# Mutating a minibinder against a GTP-eEF1A C-terminal domain-containing protein

The target was a GTP-eEF1A C-terminal domain-containing protein from a Burkholderiaceae bacterium, or possibly one domain of it.

Target sequence: MNKDSHLKASSELNVNIAWLDREAFNPKKKYILRQGTTETFAKLTVDSKIDLETLEDYKSSEMRMNEIGYATLKMAKPILNDDYTYINKLGALVLIDPITHQTSAALMIKG

Starting binder sequence: SKEEAIARVIAAAFEFFEVVELVRKAKKNPSLLKEAIKLAEKFKEKVEKLLKELKKKGVEINEDLRYQLENLLKKVKKLLKKLKKRYEEENQ

Structure prediction before any mutation:
Amino acid sequence: MNKDSHLKASSELNVNIAWLDREAFNPKKKYILRQGTTETFAKLTVDSKIDLETLEDYKSSEMRMNEIGYATLKMAKPILNDDYTYINKLGALVLIDPITHQTSAALMIKG
Amino acid sequence: SKEEAIARVIAAAFEFFEVVELVRKAKKNPSLLKEAIKLAEKFKEKVEKLLKELKKKGVEINEDLRYQLENLLKKVKKLLKKLKKRYEEENQ
Repeated sequence: MNKDSHLKASSELNVNIAWLDREAFNPKKKYILRQGTTETFAKLTVDSKIDLETLEDYKSSEMRMNEIGYATLKMAKPILNDDYTYINKLGALVLIDPITHQTSAALMIKG
Repeated sequence: SKEEAIARVIAAAFEFFEVVELVRKAKKNPSLLKEAIKLAEKFKEKVEKLLKELKKKGVEINEDLRYQLENLLKKVKKLLKKLKKRYEEENQ
């Protein structure tokens, strides 16, 4: 009996994002997404940010140092994703500037 | 080392996001205010200790990394001030 082998390759992820780089997000860059030892090019789209004064979401396409919010990643290579248990093991991701190689953001996969 | 400092900033960013998420929940459910204050205070103390530790060891950290940690500290202090004010209001 095939027991729920629902391993899925995902080329798009919704993420929580915290921006760490002094250089602001540049939408023209292909950042490098790293998960453990796996790397792939990814395009980041900022969906919204959290206003720390009001604690409400607000729309913005920008992301600057120490801002937090929600974003979408589109990856050049799909990453393997499965149900709830596998998602929890995949945990945190980092976004790396392709030119400077600095860590630009910390990312967490949303359910 | 530089790699170690970067890892500490990444960890701090994740912990800060956790604080913010609990604070947002506490906005909707005031019974969580005390827990949110406790978590935010713990985070504040961790960042203060990290900054002090890096200075004490004479480790020359990148100005950007120090600025990131100091900015996180400023943000959590602002959150704590608002949380404590709201906790006082909710328990009068």

All structures and effects on binding described here were predicted by computer, not measured in a laboratory.

## The target's strands and the acidic stretch from E53 to D57

The first variant carried F14L in the binder's helix 1, where F14 lay against target A92, A106, L107 and M108. Predicted binding was enhanced, and this became the best design so far. L14 kept all those contacts except A92, suggesting that a smaller, branched hydrophobic side chain fitted this strand better than a rigid ring.

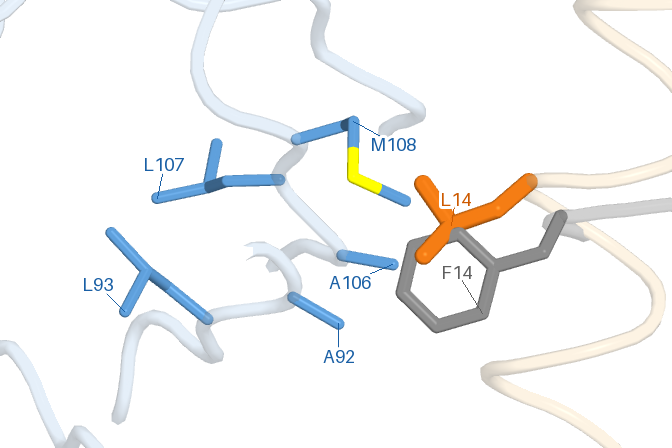
F14L beside target A92 and A106 to M108, with the old side chain gray, the new one orange and target residues blue. Only one of the repeated predictions is pictured each time, with dashes for its possible hydrogen bonds; the discussion ignores those that don't recur across predictions.

R24K altered a helix 1 arginine that touched target I50, hydrogen-bonded to Y70 and the L55 backbone, and formed a salt bridge with D57. Modelled binding held steady, so R24 stayed. Lysine lost L55 but kept the other partners, which apparently sufficed.

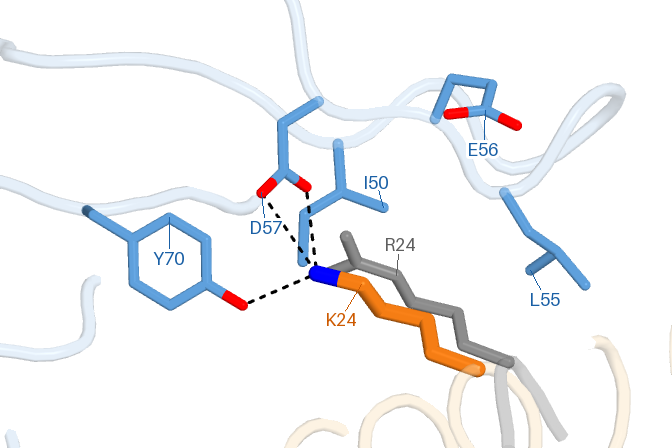
R24K with target I50, L55, D57 and Y70.

In the binder's helix 3, K78E reversed the charge of a lysine paired with target E53. Computed binding stayed level, and the mutation was not kept. E78 now sat near a like charge, so the original salt bridge probably contributed little.

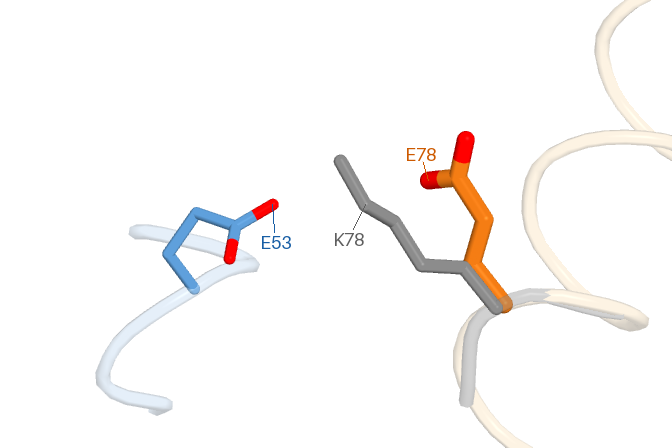
K78E beside target E53.

L14Q+F17Y changed the binder leucine lying on target A106 to M108 and the phenylalanine contacting target N16, I50, I68, G69 and Y70. Introduced into the best design so far, the pair produced a large loss in predicted binding and was discarded. Q14 hydrogen-bonded to the target backbone at L93 and L107, while Y17 lost G69 and Y70. Burying polar groups may have cost more than the new bonds repaid, though neither mutation was tested alone.

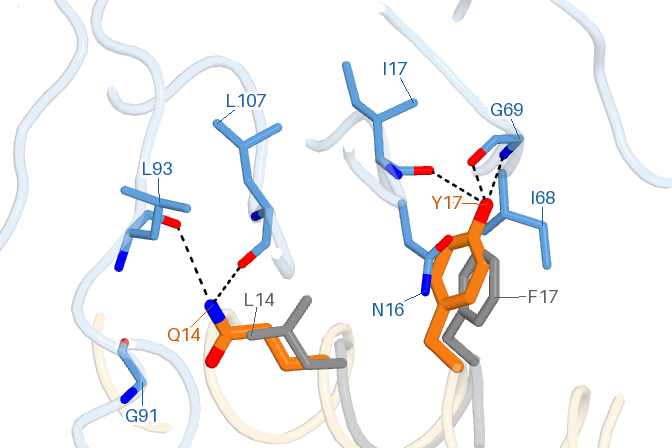
L14Q+F17Y among target N16, I68, G69, L93 and L107.

Next came I6T+E21W+Y67D. Binder I6 had grazed target T103, E21 had hydrogen-bonded to target Y70, and Y67 had rested on target M65. Modelled binding was essentially unaffected, and the variant was set aside. W21 kept a bond to Y70 and reached target N16 and M108, perhaps offsetting the contacts given up by T6 and D67.

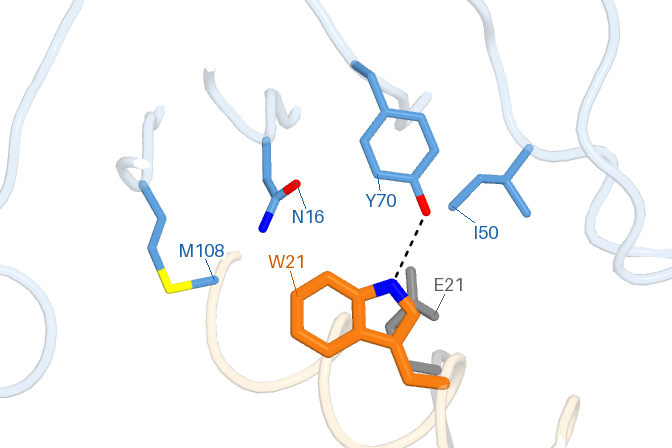
E21W with target N16, I50, Y70 and M108.

## The central strands and the loops at R22 and T54

F17W+V23L+D64S enlarged the binder's ring beside target I68, replaced a valine touching target L55, and removed an aspartate paired with target R22. Predicted binding deteriorated versus the best design so far, which was retained. W17 lost I68, L23 only brushed L55, and S64 made no salt bridge. Any of these losses could have been responsible.

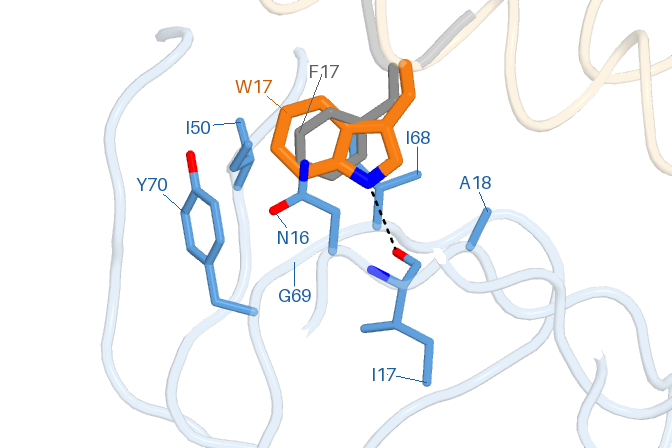
F17W among target N16, I50, I68 and Y70.

E63D shortened a helix 3 side chain in marginal contact with target R22. Computed binding stayed level, so E63 remained. D63 was just as peripheral and carried the same charge, which likely explained the result.

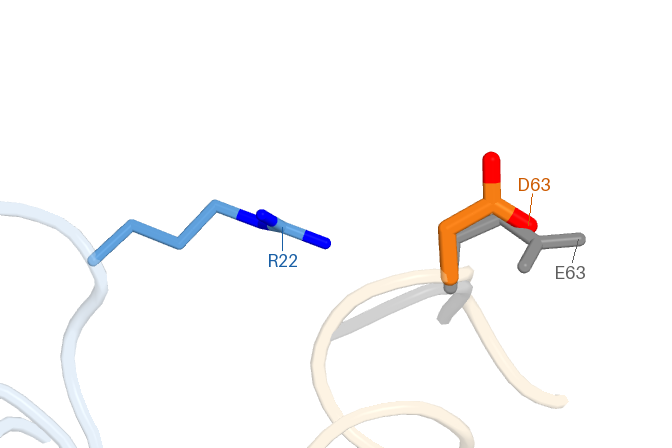
E63D near target R22.

In K27L+N71T, the binder's original lysine had touched target L55, bonded to the T54 backbone and paired with E56, while its asparagine had met target N66. The mutations produced no net change in predicted binding and were not adopted. L27 merely skimmed L55, T71 still met N66, and binder L79 settled against L55. The lysine's polar contacts seemed dispensable in this combination.

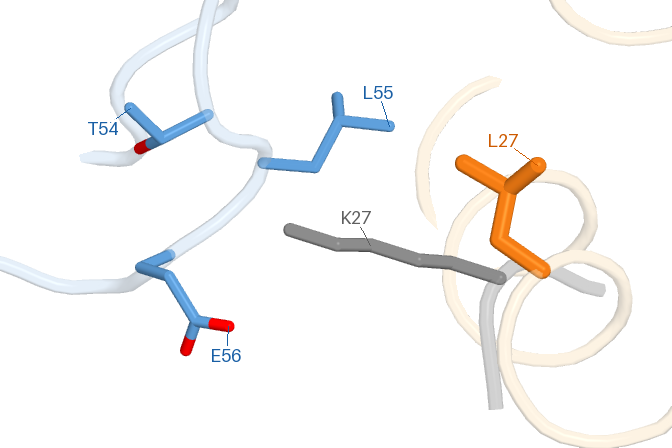
K27L beside target T54, L55 and E56.

F17E+R24F+Q68F replaced the binder's central ring, the arginine bonded to target L55, D57 and Y70, and a glutamine that touched target M65 and bonded to the L20 backbone. Modelled binding was diminished, and the variant was dropped. E17 bonded to the target's A18 backbone but left I50, I68 and Y70. Both new phenylalanines found packing partners, although their side chains could not replace the lost polar bonds. A charge in largely hydrophobic surroundings was one plausible cause.

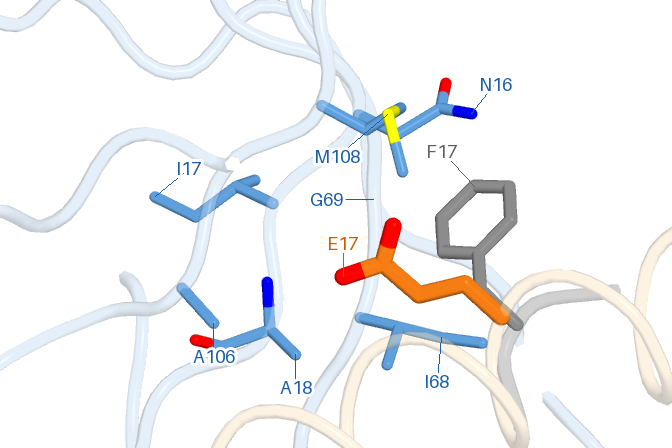
F17E with target N16, I17, A18 and I68.

## The hydrophobic surfaces around L52 and M108

N71Y put a ring in helix 3 where asparagine had contacted target N66. Predicted binding held steady, and N71 was retained. Tyrosine reached target L52 as well as N66, but the added contact apparently offered little.

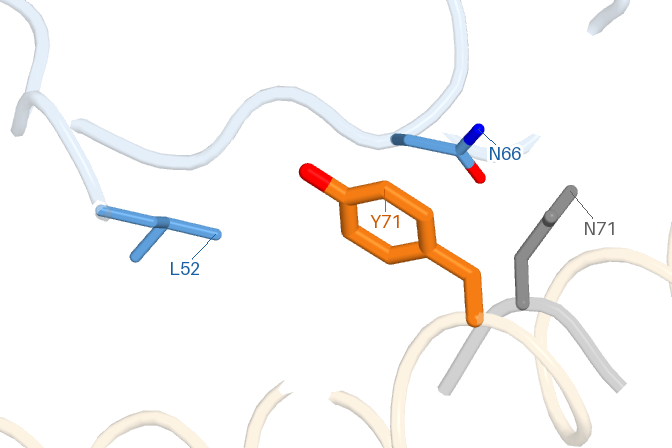
N71Y with target L52 and N66.

L79V trimmed a helix 3 leucine that only grazed target L52 and L55. Computed binding dropped, so the leucine stayed. V79 had no consistent target contact. So small a change in contacts hardly explained the result; leucine may also have supported the binder's fold, and valine is less suited to helices.

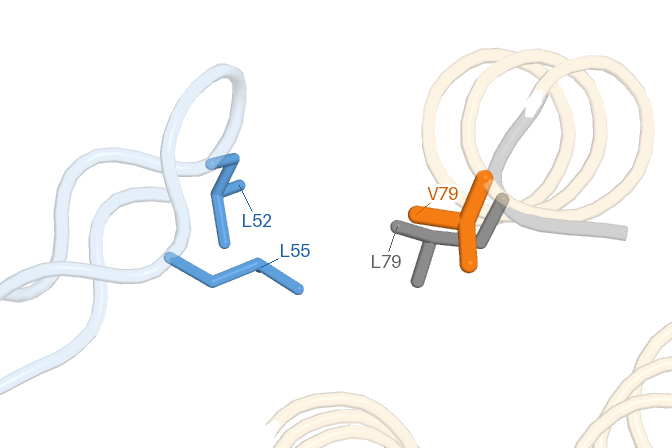
L79V near target L52 and L55.

L14A cut back the binder leucine that covered target A106, L107 and M108. It produced a loss in modelled binding and was rejected. Alanine reached only M108. Together with F14L, this suggested a preferred size, with leucine filling the space better than either a methyl group or a ring.

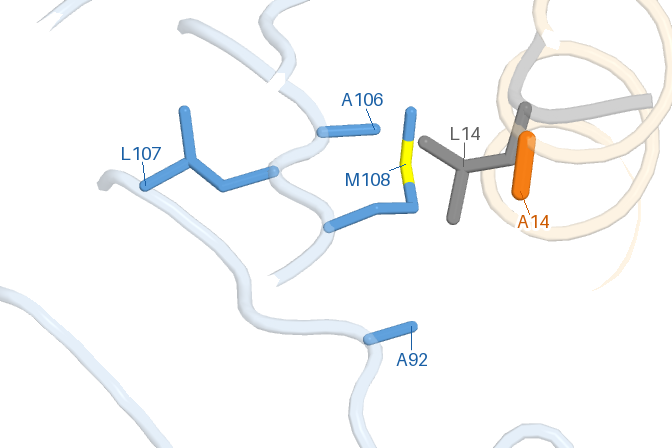
L14A beside target A92, A106, L107 and M108.

L79A returned to the binder leucine at the fringe of target L52 and L55. Predicted binding was greatly diminished, and L79 again stayed. Like valine, alanine made no lasting target contact. Because alanine favors helices yet fared worse, lost hydrophobic bulk was a likelier explanation for both results than helix preference.

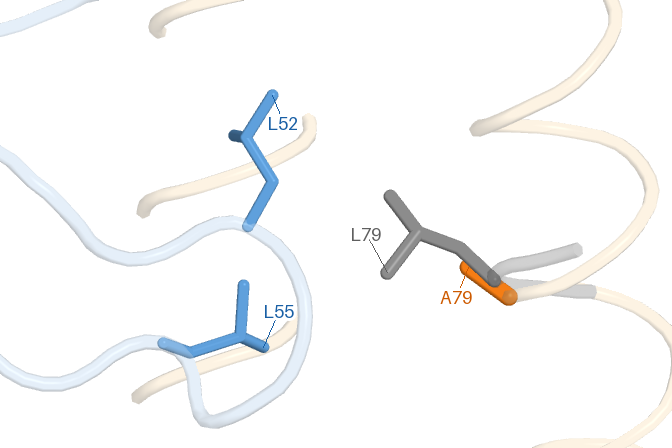
L79A near target L52 and L55.

## The target's I50 patch and N16 strand

I6N+R24M changed the binder isoleucine lightly touching target T103 and the arginine that lay across target I50 and L55 while bonding to L55, D57 and Y70. Computed binding improved, and both mutations joined F14L in the best design so far. N6 made no stable target contact, while M24 kept the packing against I50 and L55 without any of the polar bonds. A flexible, uncharged chain may have suited these hydrophobic residues, but its effect was not separated from that of I6N.

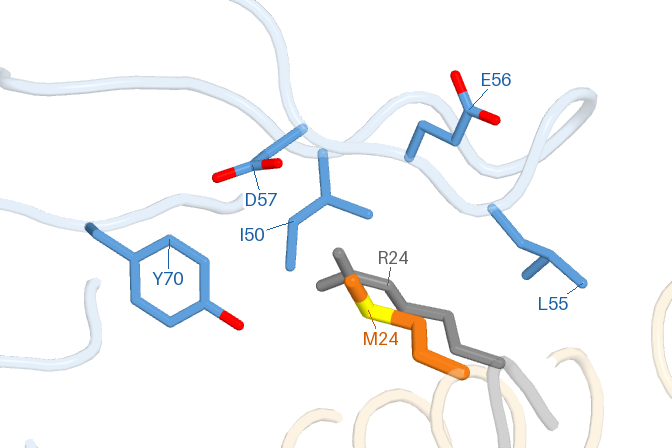
R24M with target I50, L55, D57 and Y70.

A13T+F17M+Q68T followed. Binder A13 had brushed target A18 and L20, F17 had spanned target N16, I17, I50 and I68 to Y70, and Q68 had touched target L20 and bonded to N66 and the W19 backbone. Predicted binding rose, and all three mutations were carried forward.

T13 remained peripheral, and T68 kept a hydrogen bond to N66. M17 lay along target N16 to A18 and reached L107 and M108. Nearby, binder E18 gained contact with M108, and E21 gained a bond to N16. Methionine's flexibility may have let helix 1 sit better on the strands, although no single mutation could be credited.

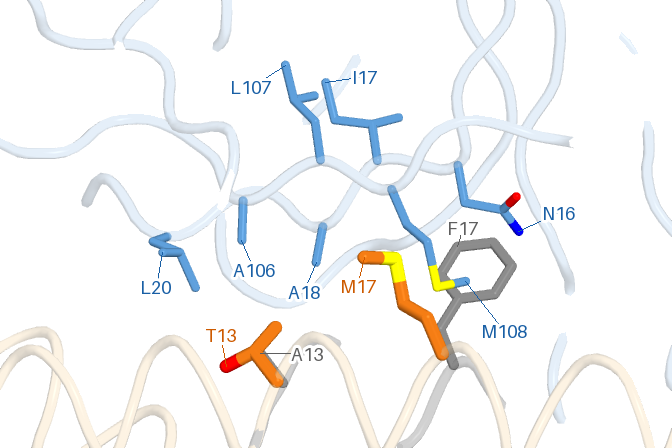
A13T+F17M among target N16 to A18, L20 and A106 to M108.

## The rim of the interface and the surface at I68

In K2F+E18Q+V20I, binder K2 had no regular target partner, E18 lay against target M108, and V20 nestled among target I50, L52 and I68. The mutations produced no net change in modelled binding and were left out. F2 stayed off the target, while Q18 and I20 kept their predecessors' partners, probably leaving the fit much the same.

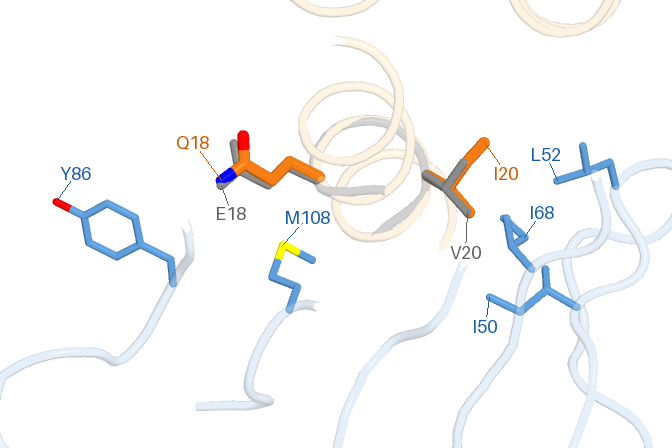
E18Q+V20I with target I50, L52, I68 and M108.

K78R replaced a binder lysine that by now made only glancing contact with target E53. Predicted binding was unaffected, so K78 remained. Arginine formed a salt bridge with E53, but, as with K78E, charge here seemed to matter little, perhaps because water screened it.

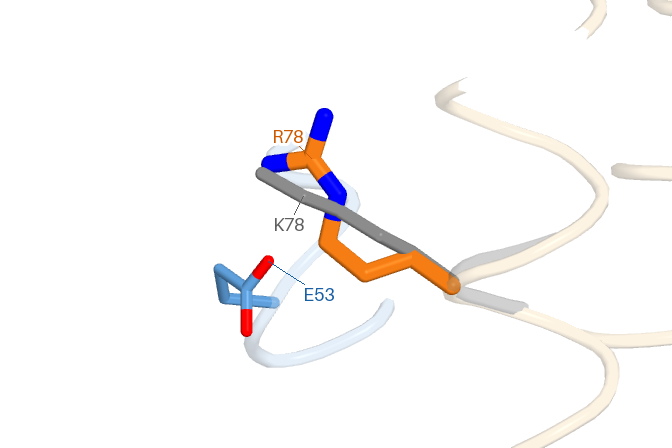
K78R beside target E53.

E18Q+V20I was also tried without K2F, again changing the binder residues on target M108 and on I50, L52 and I68. Computed binding held steady, and the pair was not kept. Both positions retained their partners. The matching outcomes suggested that K2F had not been masking a benefit.

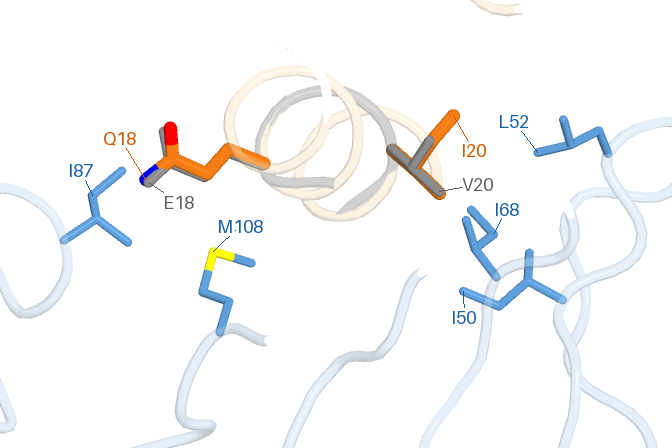
E18Q+V20I against target I50, L52, I68 and M108.

E21N+D64S+K82R altered three charged binder residues. E21 had bonded to target N16 and Y70, D64 had paired with target R22 while lying near the like-charged D21, and K82 had bonded to the target's E53 backbone. Modelled binding stayed level, and the variant was not adopted. N21 kept only N16, S64 bonded to the target's L20 backbone, and R82 added a bond to its L52 backbone. These polar gains and losses may have cancelled.

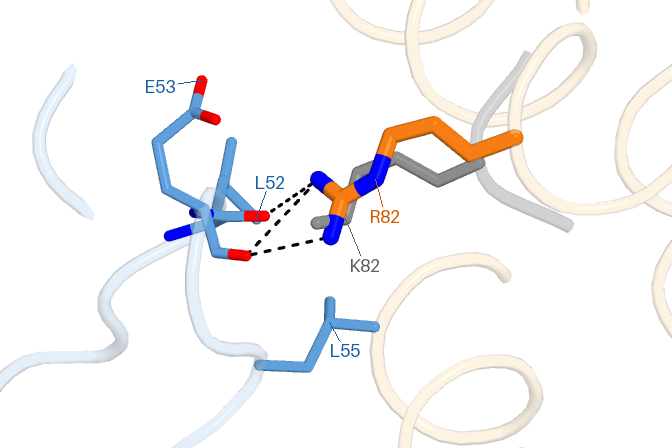
K82R with target L52, E53 and L55.

## The whole interface

The best design overall carried I6N+A13T+F14L+F17M+R24M+Q68T. It was predicted to bind far better than the starting design, and its interface was modelled with confidence.

Final binder sequence: SKEEANARVIAATLEFMEVVELVMKAKKNPSLLKEAIKLAEKFKEKVEKLLKELKKKGVEINEDLRYTLENLLKKVKKLLKKLKKRYEEENQ

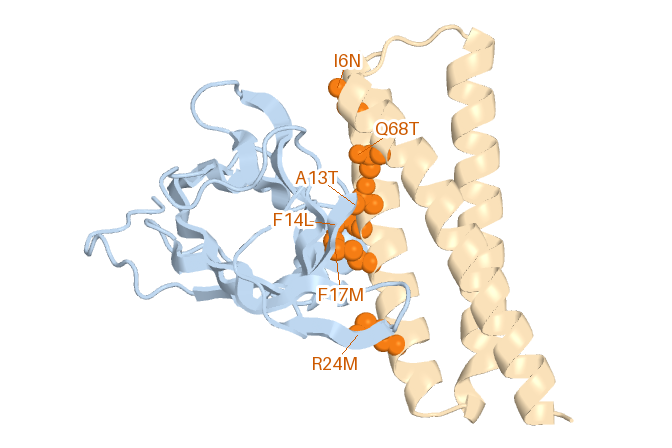
The final complex, with the target pale blue, the binder pale orange and side chains that differ from the start as orange spheres.

The predictions favored medium-sized hydrophobic side chains along the binder's helix 1. The clearest case was leucine at position 14, facing the target strand around A106 and L107, where it outperformed phenylalanine and alanine. Methionine was favored at 17, between the target's N16 and M108 strands, and at 24, over target I50 and L55, though each arrived with other mutations. Valine or isoleucine served at 20, against target I50, L52 and I68.

In helix 3, the predictions favored keeping leucine at 79 despite its slight contact with the target. Polar binder residues completed the interface, including E21 at target N16 and Y70 and T68 at target N66, but changing the salt bridge at binder position 78 offered no computed gain. The changes to avoid were shrinking L14 or L79 and, less certainly because they came in combinations, placing glutamine at 14 or tyrosine, tryptophan or glutamate at 17.